A methionine at the end of a helix is the landmark of this site on HigA, the antidote protein of a bacterial toxin–antitoxin module. Around it lie phenylalanines, leucines and a short polar loop.

Target sequence: MLMTKRKPATVAEILVEEFMMPMGLTQAALAEAMGVQRKHVNELCNDRRSVTAATALILARVFGNSPDFWLNVQRRSDLWNAMHSPKERSRIERAKPLKNAA

Starting nanobody: EVQLVESGGGLVKPGGSLRLSCAASGFTVSSYPMAWFRQAPGKEREFVSAIMNAVLTSYADSVKGRFTISRDNAKNSLYLQMNSLRAEDTAVYYCAAKYLSDSPSFLRGFGVWGQGTLVTVSS

A model of the two together, with the target as the first chain:
């Protein structure tokens, strides 16, 4: 119900394909606007770095998004990946629901 | 009340110049990405230029090198300097602000728009 059967886009995919490429923005220019190192932006663009709350707010300020936008993109992707990982599914299924008082 | 009001449109000959202005009220222009869009008769609205901060601007390929976006924080205004105008630049030009958007695309989700100003480039 909360998740589609299709894999949701990652932060890297949204950032590169929907924000940077259509606007012709370089990683260097984005890093300067964000006040971070170029390596930081490169890692975000290549799915090698998770978005922290601070980074999400910085991105939202640069692009005019709501404060929670980038964390919501990440959350949907992370939950989908965990739900479709055989290893994580096994761990999740071992957790027991709280007992009904009936 | 949040409002954007464009001005500076008019009739100009090919090769000429115009400067469009967009006065903002109810918010600070430097706090949000701002953009210019245009719509020619019978066509869809298209992106012209955006400014996200002093070092982060973008232009549609069709206007690169001819148009310059800027803002004046003291006057709370956005500008579009249009040089070397062509007949295909004829359109209604709109100012817009990206205001707390949930859109998964930068080019969509502009929530504040002006009424538009007409630019006609004709011999």
């Amino acid at each position: 119900m909360l998740m589609t059967k299709r894999k949701p886009a990652t932060v890297a995919e949204i950032l590169v394909e929907e924000f940077m490429m259509p606007m012709g923005l370089t990683q260097a220019a984005l890093a300067e606007a964000m006040g971070v190192q170029r390596k930081h932006v490169n890692e975000l663009c290549n799915d090698r770095r998770s978005v922290t709350a601070a980074t999400a707010l910085i991105l939202a300020r640069v692009f005019g998004n709501s404060p929670d936008f980038w964390l919501n993109v990440q959350r949907r992707s992370d939950l989908w990946n965990a739900m479709h990982s055989p290893k994580e599914r096994s761990r999740i299924e071992r957790a027991k629901p709280l007992k009904n008082a009936a | 009340e949040v409002q954007l009001v464009e001005s500076g449109g008019g009739l100009v000959k090919p090769g000429g110049s115009l400067r469009l202005s967009c006065a903002a009220s109810g918010f600070t222009v430097s706090s949000y990405p701002m953009a210019w869009f245009r719509q020619a008769p019978g066509k869809e609205r298209e992106f012209v230029s955006a400014i996200m901060n002093a070092v982060l601007t973008s232009y549609a390929d069709s206007v690169k090198g001819r148009f310059t976006i800027s803002r004046d924080n003291a006057k709370n205004s956005l500008y579009l300097q249009m040089n070397s105008l062509r007949a295909e630049d004829t359109a209604v030009y709109y100012c817009a602000a990206k205001y707390l958007s949930d859109s998964p695309s930068f080019l969509r989700g502009f929530g504040v728009w002006g009424q538009g100003t007409l630019v006609t480039v004709s011999s």

Residues are numbered sequentially along each chain, without an antibody scheme. Every structure and binding verdict here comes from computation, not measurement. Each candidate makes replacements in the template, the best nanobody so far.

## Candidate 1: Two CDR3 positions

Problem: With Y99E/S105N, would you predict a stronger or weaker binder?

Solution: Weaker, by prediction. Binder Y99 originally grazes target G64, and S105 grazes target E18 and F19. The variant cannot be placed reliably, so neither replacement can be singled out.

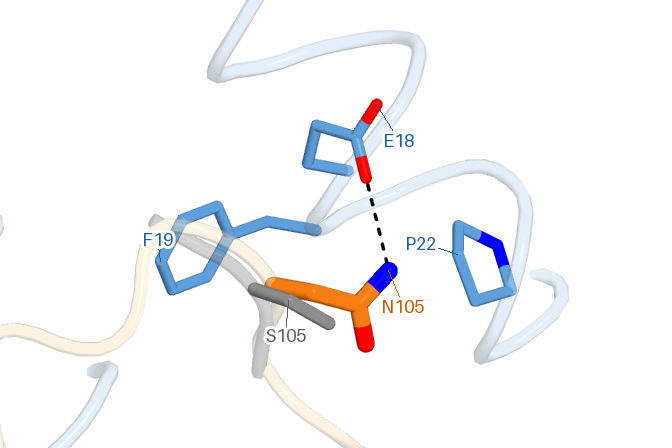
S105N beside target E18, F19 and P22, with the old side chain gray, the new one orange and target residues blue. Dashes in these pictures mark polar contacts in a single prediction; a bond that most other predictions lack is treated as absent in the text.

## Candidate 2: Tyrosine at 105

Problem: Is S105Y likely to gain or lose affinity?

Solution: Likely to lose a great deal. The serine's light contact with target E18 and F19 gives way to an uncertain binding position. There may be too little room beside this helix for an aromatic ring.

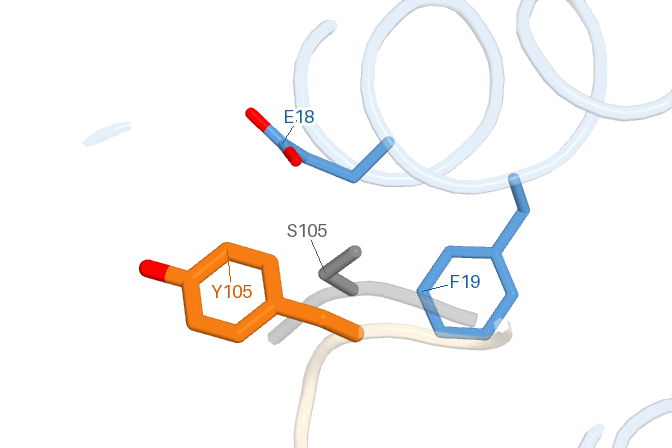
S105Y beside target E18 and F19.

## Candidate 3: CDR1 and CDR3

Problem: What would you expect P33R/S103N to do to binding?

Solution: Probably weaken it sharply. Binder P33 rests on target F63 and G64, while S103 skims target F19, N65 and F69. No dependable complex emerges afterward. A long, charged arginine may fit poorly here, though its effect is not isolated.

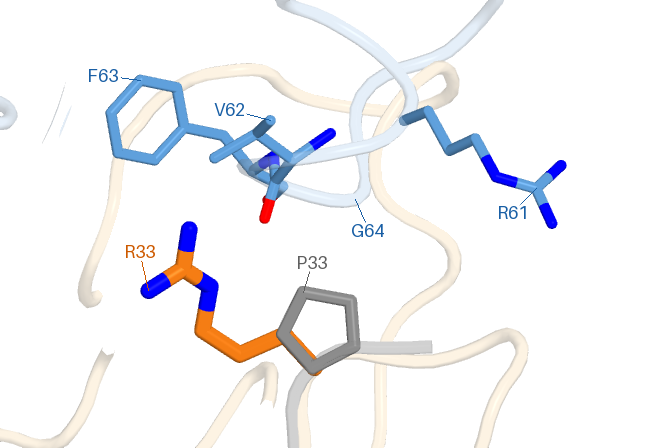
P33R overlaid on the template's pose, near target V62, F63 and G64.

## Candidate 4: Smaller side chains

Problem: Would S58G/L100T be expected to raise or lower binding?

Solution: Raise it, most likely, and both replacements enter the template. In CDR2, S58 gives up packing and a hydrogen bond to the backbone of target M23, leaving glycine brushing target M23 and L25. In CDR3, T100 keeps leucine's contact with target S66 but loses its backbone bond to G64.

Elsewhere, binder M52 trades target F63 for M23 and V62, and binder L56 gains target L30. Binder K98 and L107 lose their packing against target G64 and M23, respectively. CDR2 may be settling better into the hydrophobic patch, but the credit belongs to the pair.

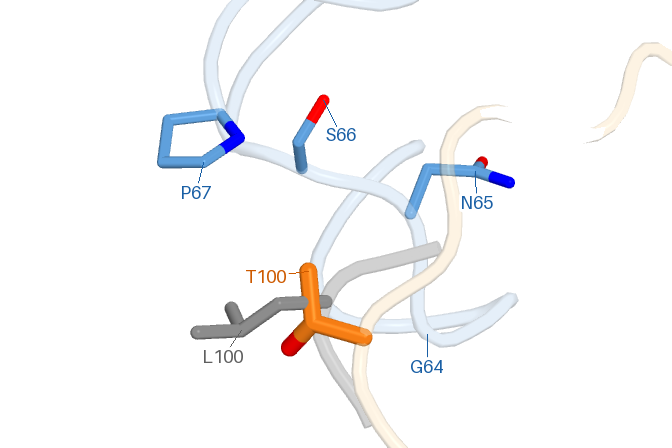
L100T beside target G64, N65, S66 and P67.

## Candidate 5: Positions 58 and 104

Problem: Does G58M/P104S still hold the target as well as before?

Solution: No, its predicted hold is far weaker, with no trustworthy pose. In the template, G58 lies by target M23 and L25, and P104 lightly meets target I14, E18, F19 and F69. Crowding from methionine or a floppier CDR3 could be responsible.

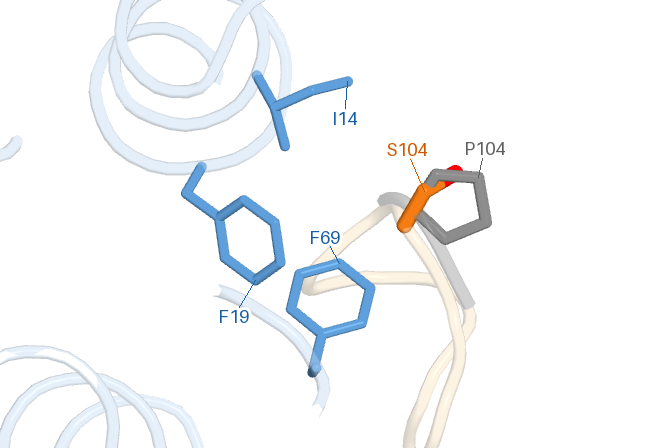
P104S beside target I14, F19 and F69.

## Candidate 6: Removing a charge

Problem: True or false: D102V would favor binding relative to the template.

Solution: False; it is predicted to disfavor binding. D102 in CDR3 sits near the like-charged target D68, but also hydrogen-bonds to target S66. Valine only grazes target S66 and F69, so the bond appears to be worth more than relief from repulsion.

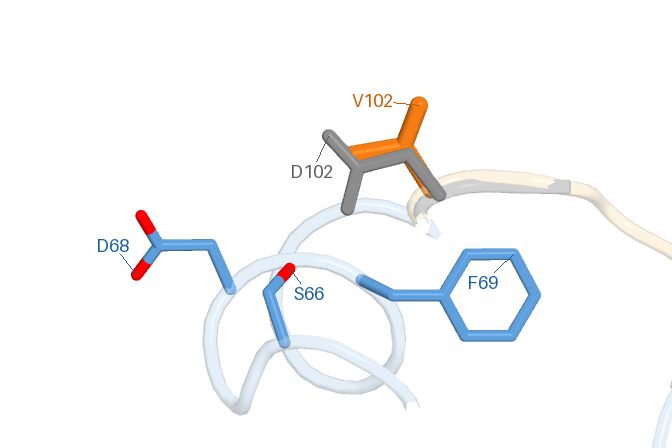
D102V beside target S66, D68 and F69.

## Candidate 7: Isoleucine at 58

Problem: If G58I were made, would you call the result stronger or weaker?

Solution: Much weaker, as modelled. Glycine sits lightly against target M23 and L25, whereas isoleucine leaves the docking unresolved. This lone replacement suggests that a bulky side chain obstructs CDR2's approach.

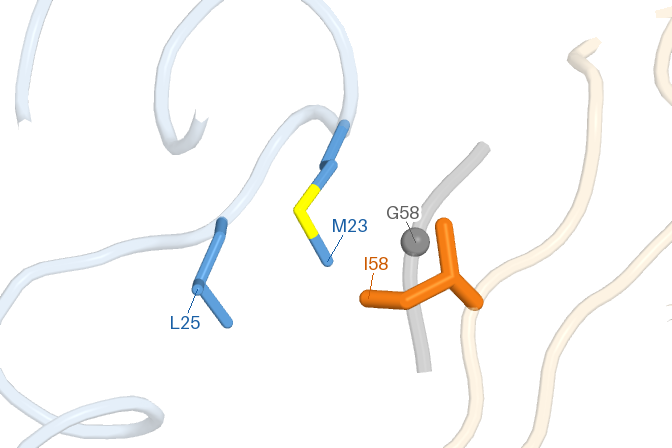
G58I beside target M23 and L25.

## Candidate 8: Serine at 106

Problem: Would you assess F106S as gaining or losing affinity?

Solution: Likely losing it, by a wide margin. F106 in CDR3 nestles against target F19, M23 and F63, and shares a backbone hydrogen bond with target E18. Serine yields no convincing complex, presumably because it cannot fill that hydrophobic space.

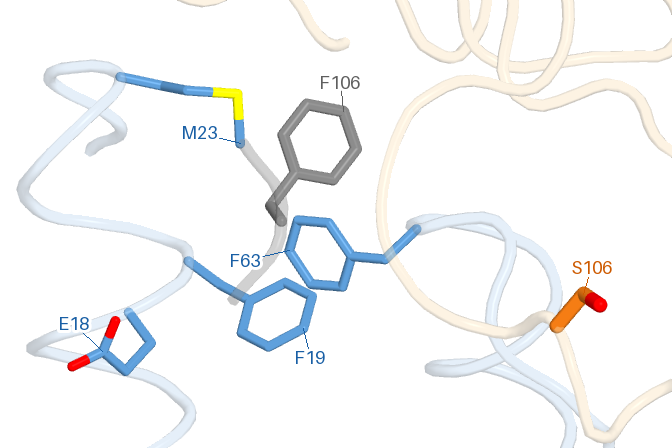
F106S overlaid on the template's pose, with target E18, F19, M23 and F63.

## Candidate 9: Neighbors in CDR2

Problem: What, if anything, should M52N/N53S do to binding strength?

Solution: Probably reduce it greatly. Binder M52 presses against target M23, L25 and V62, while N53 just reaches target A33 and V62. The variant has no settled placement. Putting a polar amide among greasy side chains is a plausible cause, although N53S may contribute.

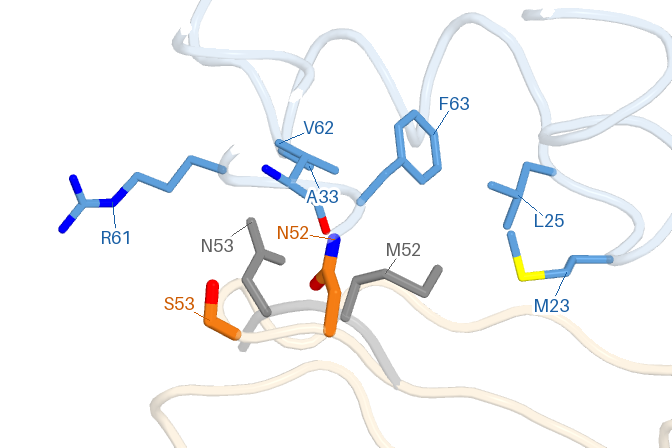
M52N/N53S overlaid on the template's pose, near target M23, L25, A33 and V62.

## Candidate 10: Positions 52 and 58

Problem: Relative to the template, should M52L/G58S raise or lower binding?

Solution: Lower it steeply, most likely. Both original residues meet target M23 and L25, and their replacements cannot be positioned with confidence. The starting design accommodates S58, so branched leucine may be a poor substitute for flexible methionine, but it is not tested alone.

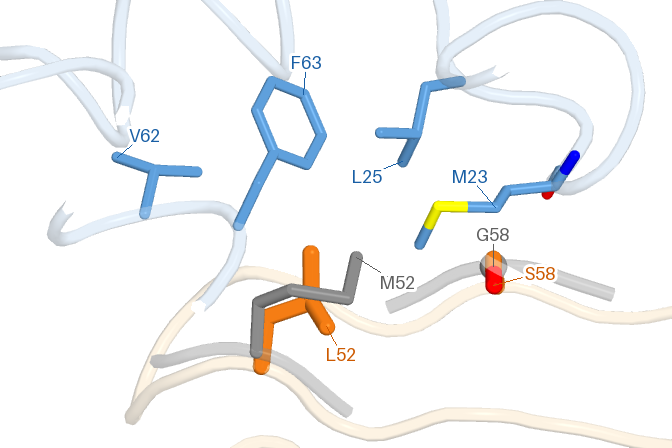
M52L/G58S beside target M23, L25, V62 and F63.

## Candidate 11: A ring and an amide

Problem: Does L56F/S105N keep the template's grip?

Solution: No, the computed grip is much poorer, and the pose is uncertain. L56 in CDR2 fits against target L25, A29, L30 and A33, while binder S105 borders target E18 and F19. Either larger side chain could disturb the fit.

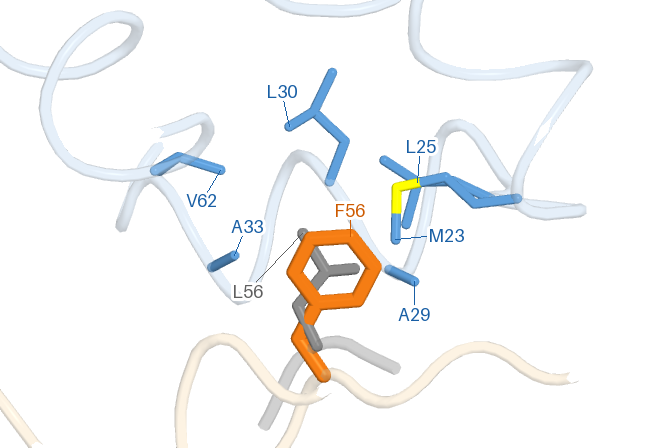
L56F among target L25, A29, L30 and A33.

## Candidate 12: Tyrosine at 100

Problem: True or false: T100Y would favor binding.

Solution: False; binding is expected to fall. Threonine leans on target S66, whereas tyrosine merely brushes target G64. The ring seems to sacrifice a useful contact without finding an equivalent.

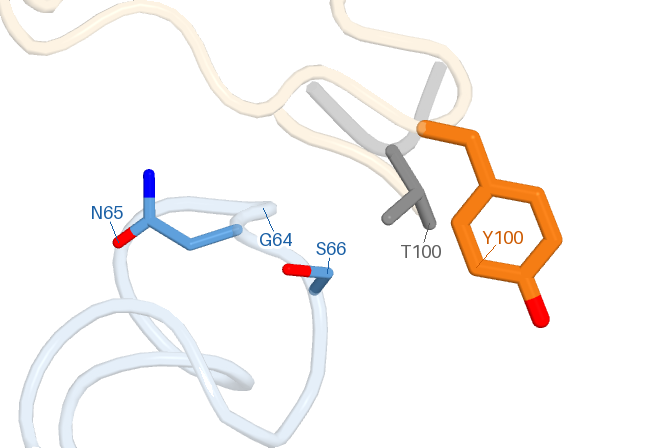
T100Y beside target G64, N65 and S66.

## Candidate 13: Positions 101 and 106

Problem: Would S101T/F106R make a stronger or weaker binder?

Solution: A far weaker one is predicted. The template has a backbone bond from S101 to target G64, and F106 against target F19, M23 and F63. No reliable arrangement replaces these. Arginine's charge probably suits that cluster badly, echoing F106S, though S101T could share the blame.

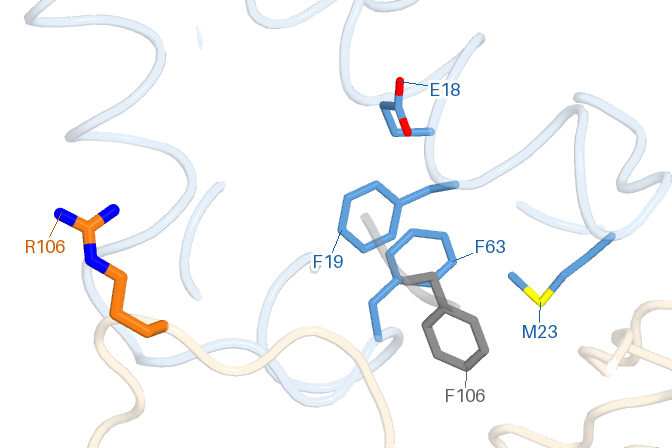
F106R overlaid on the template's pose, with target E18, F19, M23 and F63.

## Candidate 14: Histidine at 103

Problem: Is affinity likely to rise or fall with S103H?

Solution: Likely to rise, and H103 joins the template. Serine skims target F19 and F69, and histidine only F69, which explains little. The benefit may be indirect: binder D102 gains a bond to the backbone of target S66 and packing against F69, while binder L107 returns to target M23.

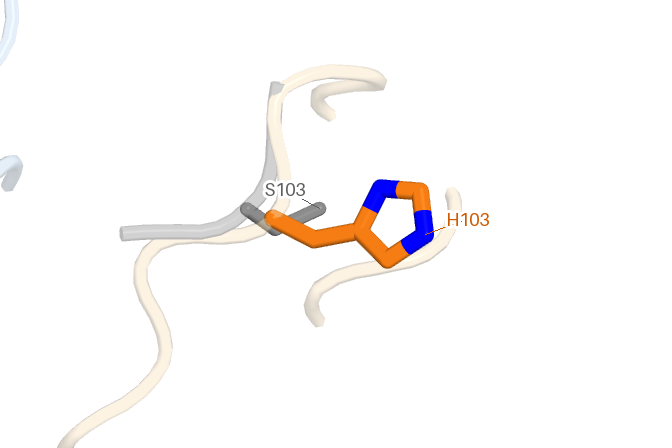
S103H, with no target residue close enough to be drawn.

## Candidate 15: Both ends of CDR3

Problem: What effect would you expect from Y99F/G111S?

Solution: Probably stronger binding, so both replacements are carried forward. Y99 has no steady target contact and F99 just grazes target G64, while binder position 111 has none before or after. These contacts do not explain the gain.

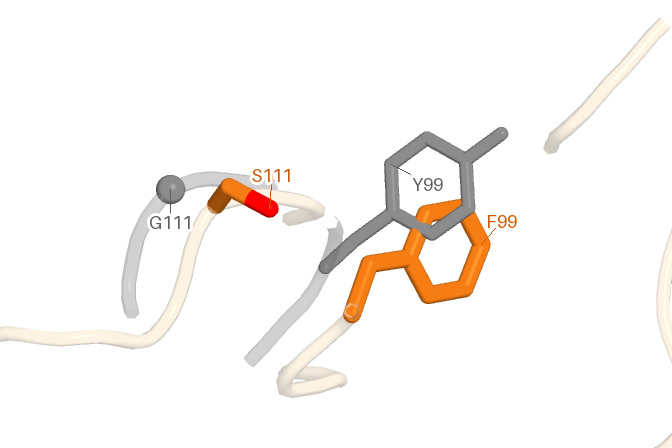
Y99F/G111S, with no target residue near enough to appear.

## Candidate 16: CDR1 and CDR2

Problem: Would P33I/G58Y be expected to raise or lower binding?

Solution: Lower it greatly, most likely. Binder P33 rests on target G64, and G58 lies by target M23 and L25, but the variant finds no credible pose. Bulk at 58 is again a suspect, and losing the proline may also matter.

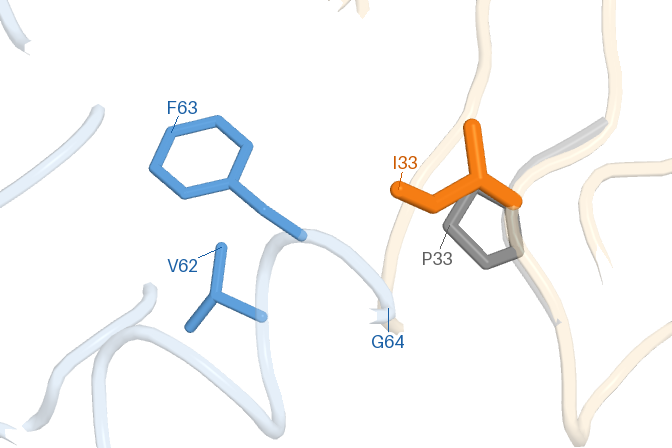
P33I overlaid on the template's pose, near target V62, F63 and G64.

## What this target wants

The best design is candidate 15, which carries S58G/Y99F/L100T/S103H/G111S. It has a confidently modelled interface and is predicted to bind far better than the start.

Final sequence: EVQLVESGGGLVKPGGSLRLSCAASGFTVSSYPMAWFRQAPGKEREFVSAIMNAVLTGYADSVKGRFTISRDNAKNSLYLQMNSLRAEDTAVYYCAAKFTSDHPSFLRGFSVWGQGTLVTVSS

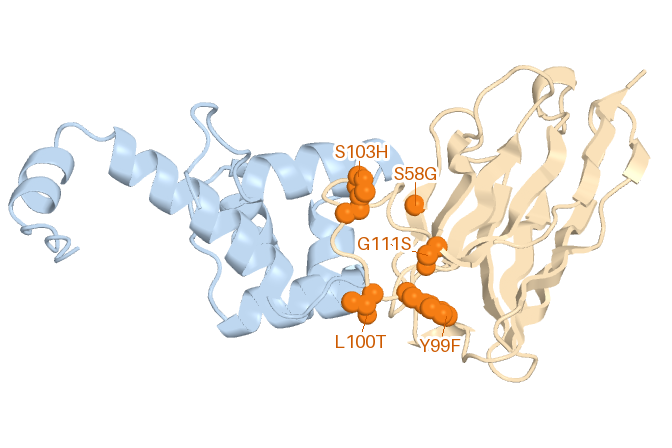
The final complex, with the target pale blue, the binder pale orange and side chains that differ from the start as orange spheres.

The predictions favor surrounding target M23 and its neighbors with hydrophobic side chains. Binder F106 supplies a ring against target F19, M23 and F63. Binder M52 and L56 cover the patch around target L25, and binder F47 and L107 add contact with target M23. Glycine is the preferred residue at binder position 58, beside a backbone bond from Y59 to target M23.

Along target residues 63 to 66, the predictions favor polar partners: hydrogen bonds from binder K98, S101 and D102, with compact P33 and T100 alongside. They also favor a small S105, which finally hydrogen-bonds to target E18, plus H103 and the F99/S111 pair, whose benefits may be indirect.

The clearest things to avoid, by prediction, are bulk at binder positions 58 and 105, tyrosine at 100, trading D102's hydrogen bonding for valine, and losing the ring at 106. Paired replacements suggest, less firmly, leaving P33, M52, L56 and P104 as they are.